The target was a non-specific lipid-transfer protein from the 50 kb inversion clade.

Target sequence: MAVTKLALVGSMMACMMITCSYGESTLTCEQVTVWLLPCIPYGIFGGNVSSLCCQGVYSLNAAYKNGDDRRGACQCIKDRAALIPGIDYNYVNEVPEKCGTKCPFKVYPSTNCSAVN

Starting minibinder sequence: GIDKKTLIKILRALIRIADKAAEKSDNPKQIKKILEKIERMVDKYEEKDDDDPEFLLFLLLILLPILEYIIENQ

Folding the sequences together gives this model.
């Protein structure tokens, strides 16, 4: 009971802080990384894509304002995936489709992210 | 913020916990190889004469969902 009320207050405060920071919503690699953290186990081990991973994908897709954001996210995912031991790029690229979204770009070590539309 | 030595201690403790948990998993060999690579990355970064914790923070951020996966797949 008390824990649930505290969690609700914390969520409301977090939402208020996010809305107060409006206007400069440049998509950053830090934000992309945080949204996609729950996808990492699938990217390494395969299996099932978690609901938290898909929620991160939805948040990322909703954040794209233009092609520059997609190119930036592509580069971020490419650079960050290269640092994760055991990452399987085939698993990584399966995530959007398994979440029921269109896959905006494929990411491999060779991907030219500047060519992403 | 949190200093380099503290981050390294936390990372090593989490790696030890994850390594122990991996013994009960369906894929302990694969998990342990990944953990060994993460530990080598921590070791290499500890040798640097550099106090920027950003890379170690990234390792912490990726290690947590890996640990969660290991626990859930026991």
């Amino acid at each position: 009971m008390a824990v649930t009320k505290l969690a609700l207050v914390g969520s409301m405060m977090a939402c208020m802080m996010i809305t107060c920071s409006y206007g400069e919503s440049t998509l950053t690699c830090e934000q992309v990384t945080v949204w996609l953290l729950p996808c990492i186990p699938y990217g390494i081990f395969g299996g099932n894509v978690s609901s938290l991973c898909c929620q991160g994908v939805y948040s990322l897709n909703a954040a794209y304002k233009n092609g520059d954001d997609r190119r930036g996210a592509c580069q971020c995912i490419k650079d960050r995936a290269a640092l994760i031991p055991g990452i399987d790029y085939n698993y990584v690229n399966e995530v959007p489709e398994k979440c029921g979204t269109k896959c905006p770009f494929k990411v491999y070590p060779s991907t030219n992210c500047s060519a992403v539309n | 913020g949190i200093d380099k030595k503290t981050l390294i201690k936390i990372l090593r403790a989490l790696i030890r916990i994850a390594d122990k948990a991996a013994e009960k998993s369906d894929n302990p060999k694969q998990i342990k190889k990944i953990l060994e690579k993460i530990e080598r990355m921590v070791d290499k970064y500890e040798e640097k004469d550099d106090d920027d914790p950003e890379f170690l923070l990234f390792l912490l951020l990726i290690l947590l969902p890996i640990l969660e996966y290991i626990i859930e797949n026991q």

All structures and binding outcomes described here were computed, and none was measured experimentally.

The first step applied Asn27Met + Gln30Thr + Pro65Glu to the starting binder, and predicted affinity was essentially unchanged. Met27 packed against target Phe45, which Asn27 had only grazed, while the shorter Thr30 largely gave up that ring. Glu65 kept proline's contact with target Pro41 and added Leu37. Binder Glu54 gained a salt bridge to target Arg80, but binder Ile62 lost target Ile40. These changes may have cancelled out, and the starting design remained the current lead.

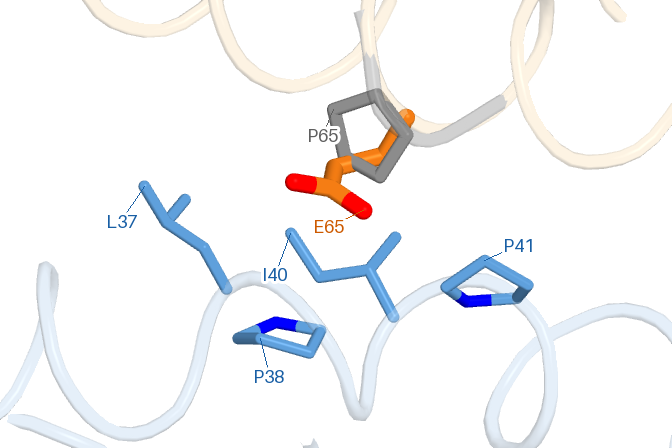
Pro65Glu beside target Leu37, Pro38, Ile40 and Pro41, with the old side chain gray, the new one orange and target residues blue. These views use one predicted model apiece and draw its polar contacts as dashes; the text counts only contacts that most of the models share.

With Asn27Trp + Ile34Phe + Phe58Trp, predicted affinity fell. Trp27 still only brushed target Phe45, and Phe34 traded target Gly86 for Ile44. Trp58, in the third helix, kept target Arg80, Leu83 and Ile84, added Thr33 and hydrogen-bonded to the Leu83 backbone. However, binder Phe55 and Ile66 lost their packing, suggesting that the larger rings disturbed the surrounding fit.

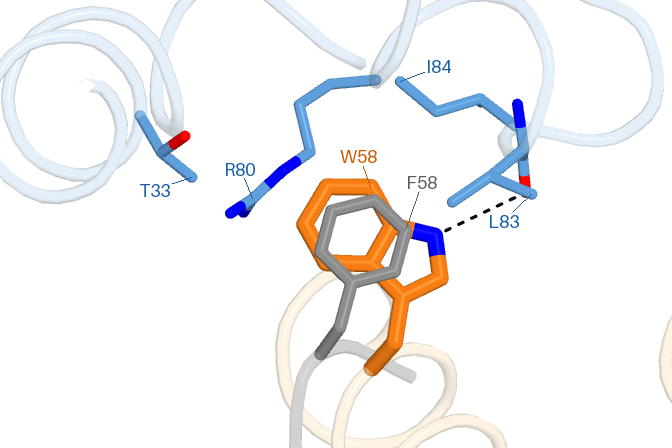
Phe58Trp with target Thr33, Arg80, Leu83 and Ile84.

Predicted affinity fell sharply for Lys37Arg + Phe58Ile + Tyr69Leu. The variant could not be placed reliably on the target, so its contacts were unknown. In the current lead, Lys37 lay against target Pro85, Phe58 against Arg80, Leu83 and Ile84, and Tyr69 against Pro41 and Phe45. Replacing both aromatic rings with smaller aliphatic groups plausibly left these surfaces poorly covered.

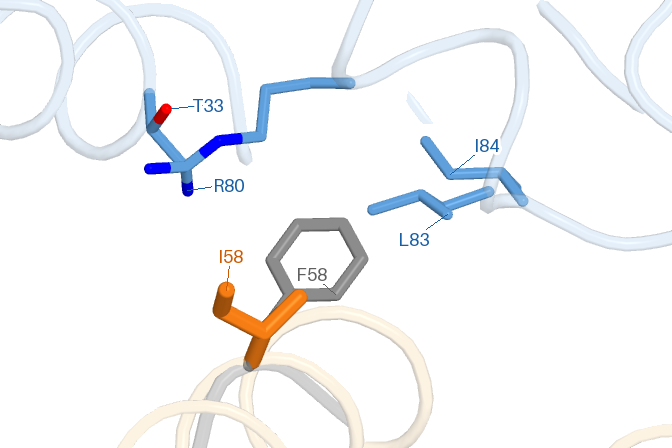
Phe58Ile laid onto the earlier design's pose, with target Thr33, Arg80, Leu83 and Ile84.

Ile34Leu + Met41His + Ile62Tyr also produced a large fall in predicted affinity, with no dependable binding pose. Ile34 and Met41, in the second helix, had both packed on target Pro85, and Ile62 had contacted target Ile40 and Ile84. Tyrosine may have been too bulky there, or histidine too polar beside the proline, but the step did not separate these possibilities.

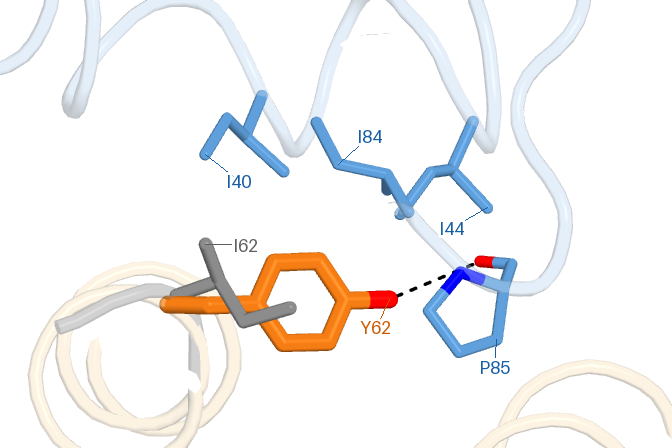
Ile62Tyr with target Ile40, Ile44, Ile84 and Pro85.

Leu61Gly + Ile62Gln + Pro65Gln raised predicted affinity and became the current lead. Gln62 preserved isoleucine's packing on target Ile40 and Ile84 while adding a hydrogen bond to the Leu83 backbone, a combination suited to its hydrocarbon stem and amide tip. Gly61 nearly abandoned target Leu37, but Gln65 reached that residue and kept Pro41. Binder Phe58 extended to target Leu37 and Ile40, and Met41 to Leu83, although binder Ile66 lost target Ile44. Removing the leucine and the helix-straining proline may have let the third helix settle closer; no substitution could be credited alone.

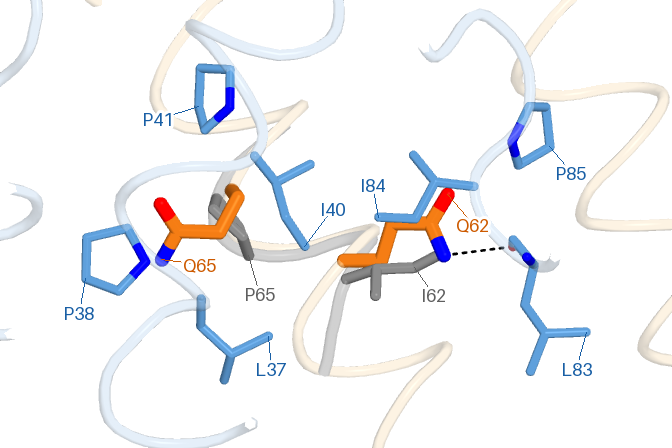
Ile62Gln and Pro65Gln with target Leu37, Pro38, Ile40, Pro41, Leu83, Ile84 and Pro85.

On this background, Ile34Gln + Gln65Phe + Tyr69Ile lowered predicted affinity steeply, and the docking became uncertain. Ile34 had packed on target Phe45 and Pro85, Gln65 on Leu37 and Pro41, and Tyr69 on Pro41 and Phe45. Possible causes were a polar amide against nonpolar rings, crowding by Phe65 and the loss of the tyrosine ring.

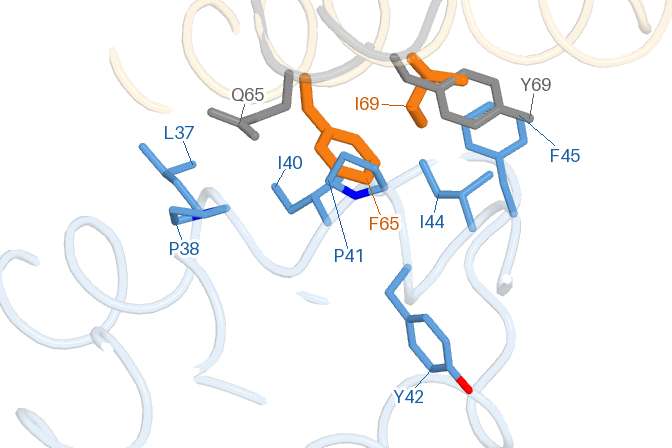
Gln65Phe and Tyr69Ile laid onto the earlier design's pose, with target Leu37, Pro38, Ile40, Pro41, Tyr42, Ile44 and Phe45.

The next step, Ile31Leu + Ile38Thr + Phe55Leu, brought a large drop in predicted affinity. Leu31 and Leu55 retained their predecessors' partners, target Phe45 and Leu83 respectively. The smaller, more polar Thr38 hardly reached target Pro85, and binder Gln62 lost its backbone hydrogen bond. Looser packing along the target loop was a plausible cause, although these modest changes did not fully explain the size of the drop.

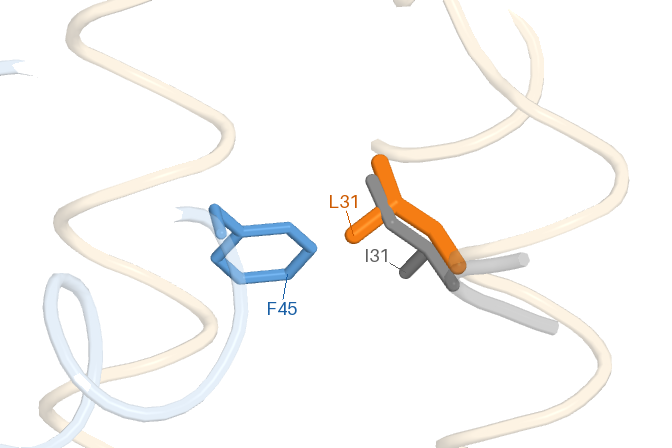
Ile31Leu beside target Phe45.

Predicted affinity declined with Ile34Val + Ile38Val + Glu54Asp, each of which removed one carbon. Val38 kept target Pro85, but Val34 exchanged Phe45 and Pro85 for Ile44. In the current lead, Glu54 formed a salt bridge with target Arg80 while lying near target Glu30. Asp54 lost the bridge but stayed close to the like charge, probably an unfavorable exchange.

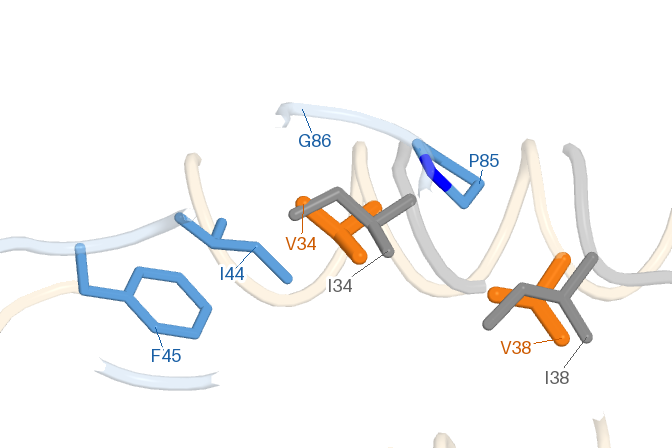
Ile34Val and Ile38Val with target Ile44, Phe45, Pro85 and Gly86.

For Phe55Leu + Phe58Asp + Gly61Trp, predicted affinity fell far below that of the current lead, and no credible complex emerged. Phe55 had contacted target Leu83, and Phe58 had lain among Thr33, Leu37, Ile40, Arg80, Leu83 and Ile84. Burying a carboxylate on this mostly hydrophobic surface would be costly, even near an arginine. Trp61 may also have crowded target Leu37, which glycine had scarcely touched.

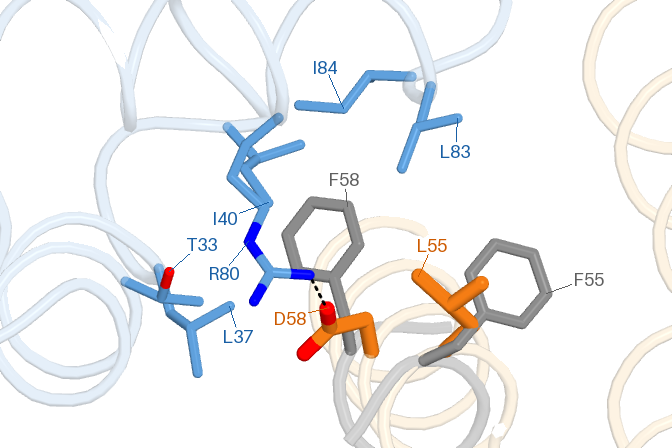
Phe58Asp and Phe55Leu with target Thr33, Leu37, Ile40, Arg80, Leu83 and Ile84.

Gln30Ala + Lys37Ile + Phe58Asp likewise cut predicted affinity heavily and left the pose unresolved. Alanine removed most of a side chain that had packed on target Phe45, and isoleucine replaced the lysine lying against target Pro85. The recurrence of Asp58 with different partners pointed toward the lost phenyl ring, without isolating it.

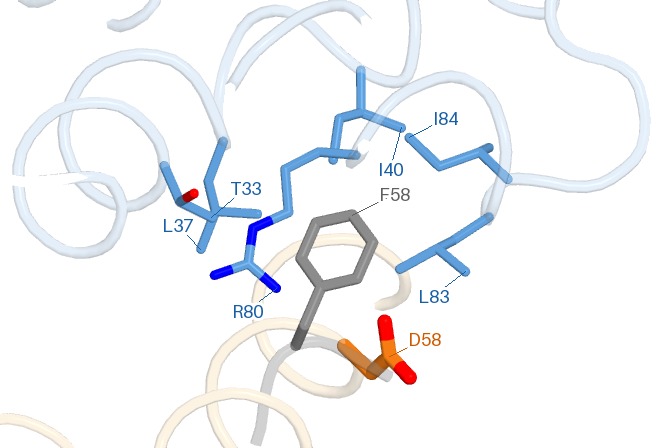
Phe58Asp with target Thr33, Leu37, Ile40, Arg80, Leu83 and Ile84.

Gln30Lys + Lys37Arg + Gln62Ile left predicted affinity about level. Lys30 kept target Phe45 and added a hydrogen bond to the Ile44 backbone, while Arg37 packed on target Pro85 as lysine had. Ile62 retained target Ile84 but lost Ile40 and the bond to the Leu83 backbone, which its side chain could not form. Binder Phe58 also lost target Ile40. The gain at position 30 may have offset these losses, and the current lead stood.

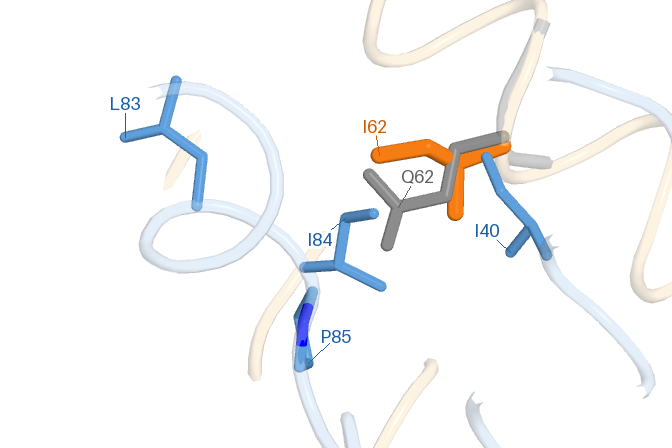
Gln62Ile with target Ile40, Leu83, Ile84 and Pro85.

Predicted affinity rose with Asp19Ser + Asn27His + Gln30Lys, and this variant became the current lead. Lys30 again packed on target Phe45 and bonded to the Ile44 backbone, this time with binder Gln62 in place. In the loop before the second helix, His27 set its ring against target Phe45, where asparagine had made only glancing contact, although binder Ile34 lost that residue. Position 19 had no steady target contact before or after, so the gain probably arose around Phe45.

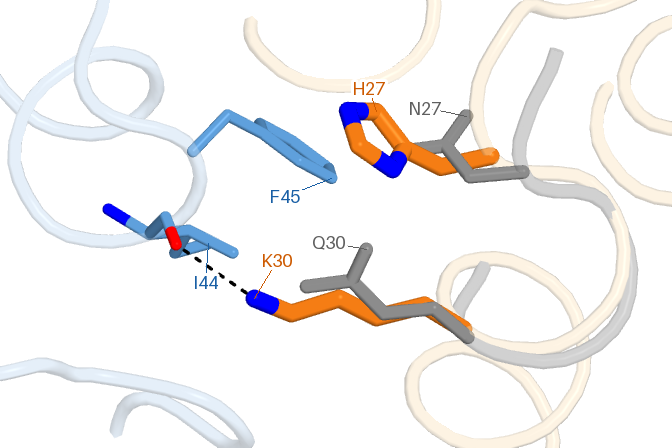
Gln30Lys and Asn27His with target Ile44 and Phe45.

Lys37Thr + Val42Ile + Tyr45Glu made no appreciable difference to predicted affinity and was not retained. Thr37 still packed on target Pro85, suggesting that this contact needed neither length nor positive charge. Binder positions 42 and 45, also in the second helix, made no sustained target contact in either form.

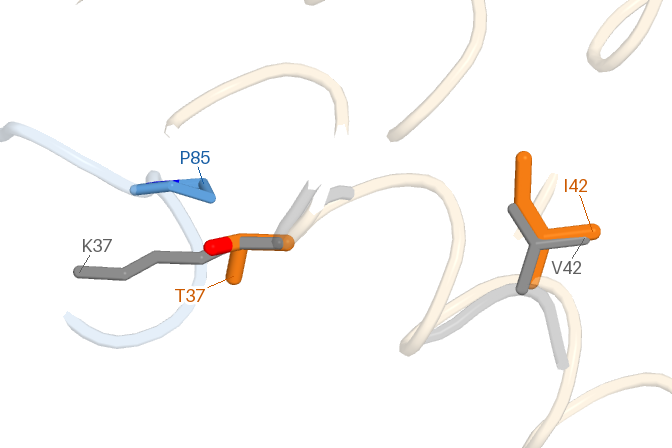
Lys37Thr and Val42Ile, with target Pro85.

Ser25Asn + Lys37Thr + Glu54Asp reduced predicted affinity. Thr37, tolerated in the preceding step, kept target Pro85. Asp54 again replaced the salt bridge to target Arg80 with proximity to target Glu30, making it the likeliest cause. However, Asn25, itself without steady target contact, may have shifted its loop, since binder His27 lost target Phe45 while binder Ile34 regained it.

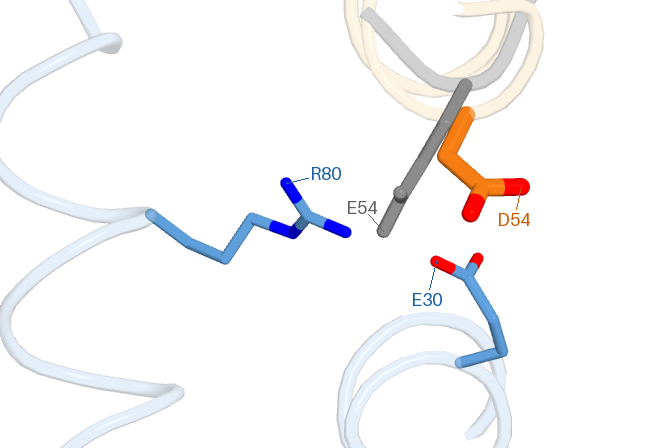
Glu54Asp with target Glu30 and Arg80.

A steep fall in predicted affinity followed Ile34Trp + Phe55Leu + Gln65Asn, for which no trustworthy pose was obtained. Tryptophan may not have fitted where Ile34 met target Pro85. Leucine offered less surface than Phe55 to target Leu83, and asparagine may have been too short to span target Leu37 and Pro41 as Gln65 had.

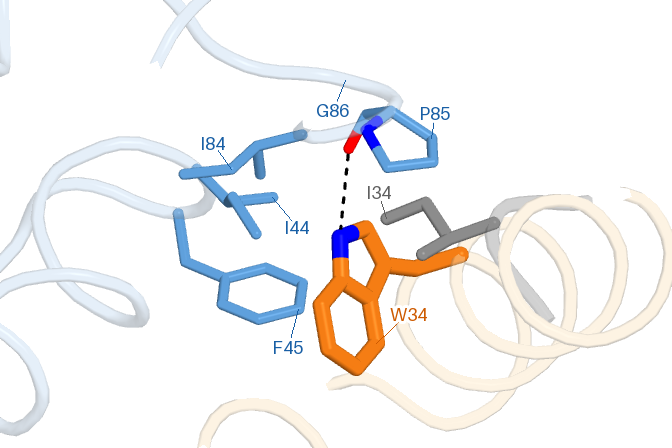
Ile34Trp with target Ile44, Phe45, Ile84, Pro85 and Gly86.

Predicted affinity held steady with Glu47Lys + Asp51Glu + Pro53Lys, and the current lead was kept. These positions, around the turn between the second and third helices, had no persistent target contact before or after, which probably explained why the added positive charge mattered little.

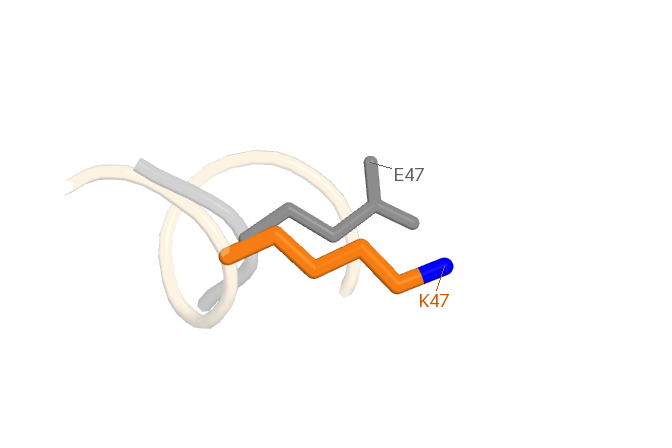
Glu47Lys, with no target residue close enough to be drawn.

The best design carried Asp19Ser + Asn27His + Gln30Lys + Leu61Gly + Ile62Gln + Pro65Gln. It had a confidently modelled interface and higher predicted affinity than the starting binder.

Final sequence: GIDKKTLIKILRALIRIASKAAEKSDHPKKIKKILEKIERMVDKYEEKDDDDPEFLLFLLGQLLQILEYIIENQ

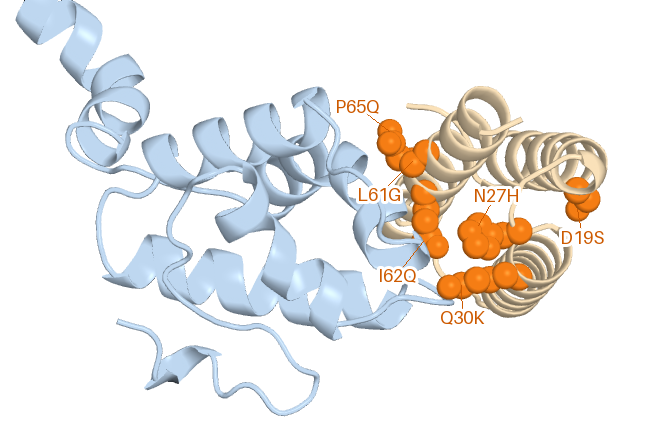
The whole final complex, with the target pale blue, the binder pale orange and side chains that differ from the start as orange spheres.

Overall, the predictions favored close hydrophobic packing supported by well-placed polar groups, although every preference was inferred from combined substitutions. On the binder's third helix, they favored Phe58 on the patch around target Leu37, Ile40 and Ile84, Phe55 on Leu83, and Tyr69 on Pro41 and Phe45. Glutamines at binder positions 62 and 65, with a small residue at 61, combined packing with a hydrogen bond to the target backbone, and position 54 appeared to need glutamate's length to reach target Arg80. Target Phe45 was well covered by binder His27, Lys30 and Ile31, with the lysine also bonding to the backbone. Target Pro85 suited binder Ile34, Ile38 and Met41, while binder position 37 accepted lysine, arginine or threonine. The predictions argued against replacing the aromatics at 55, 58 or 69, especially with a charge at 58, against altering Ile34, and against shortening Ile38 or Glu54.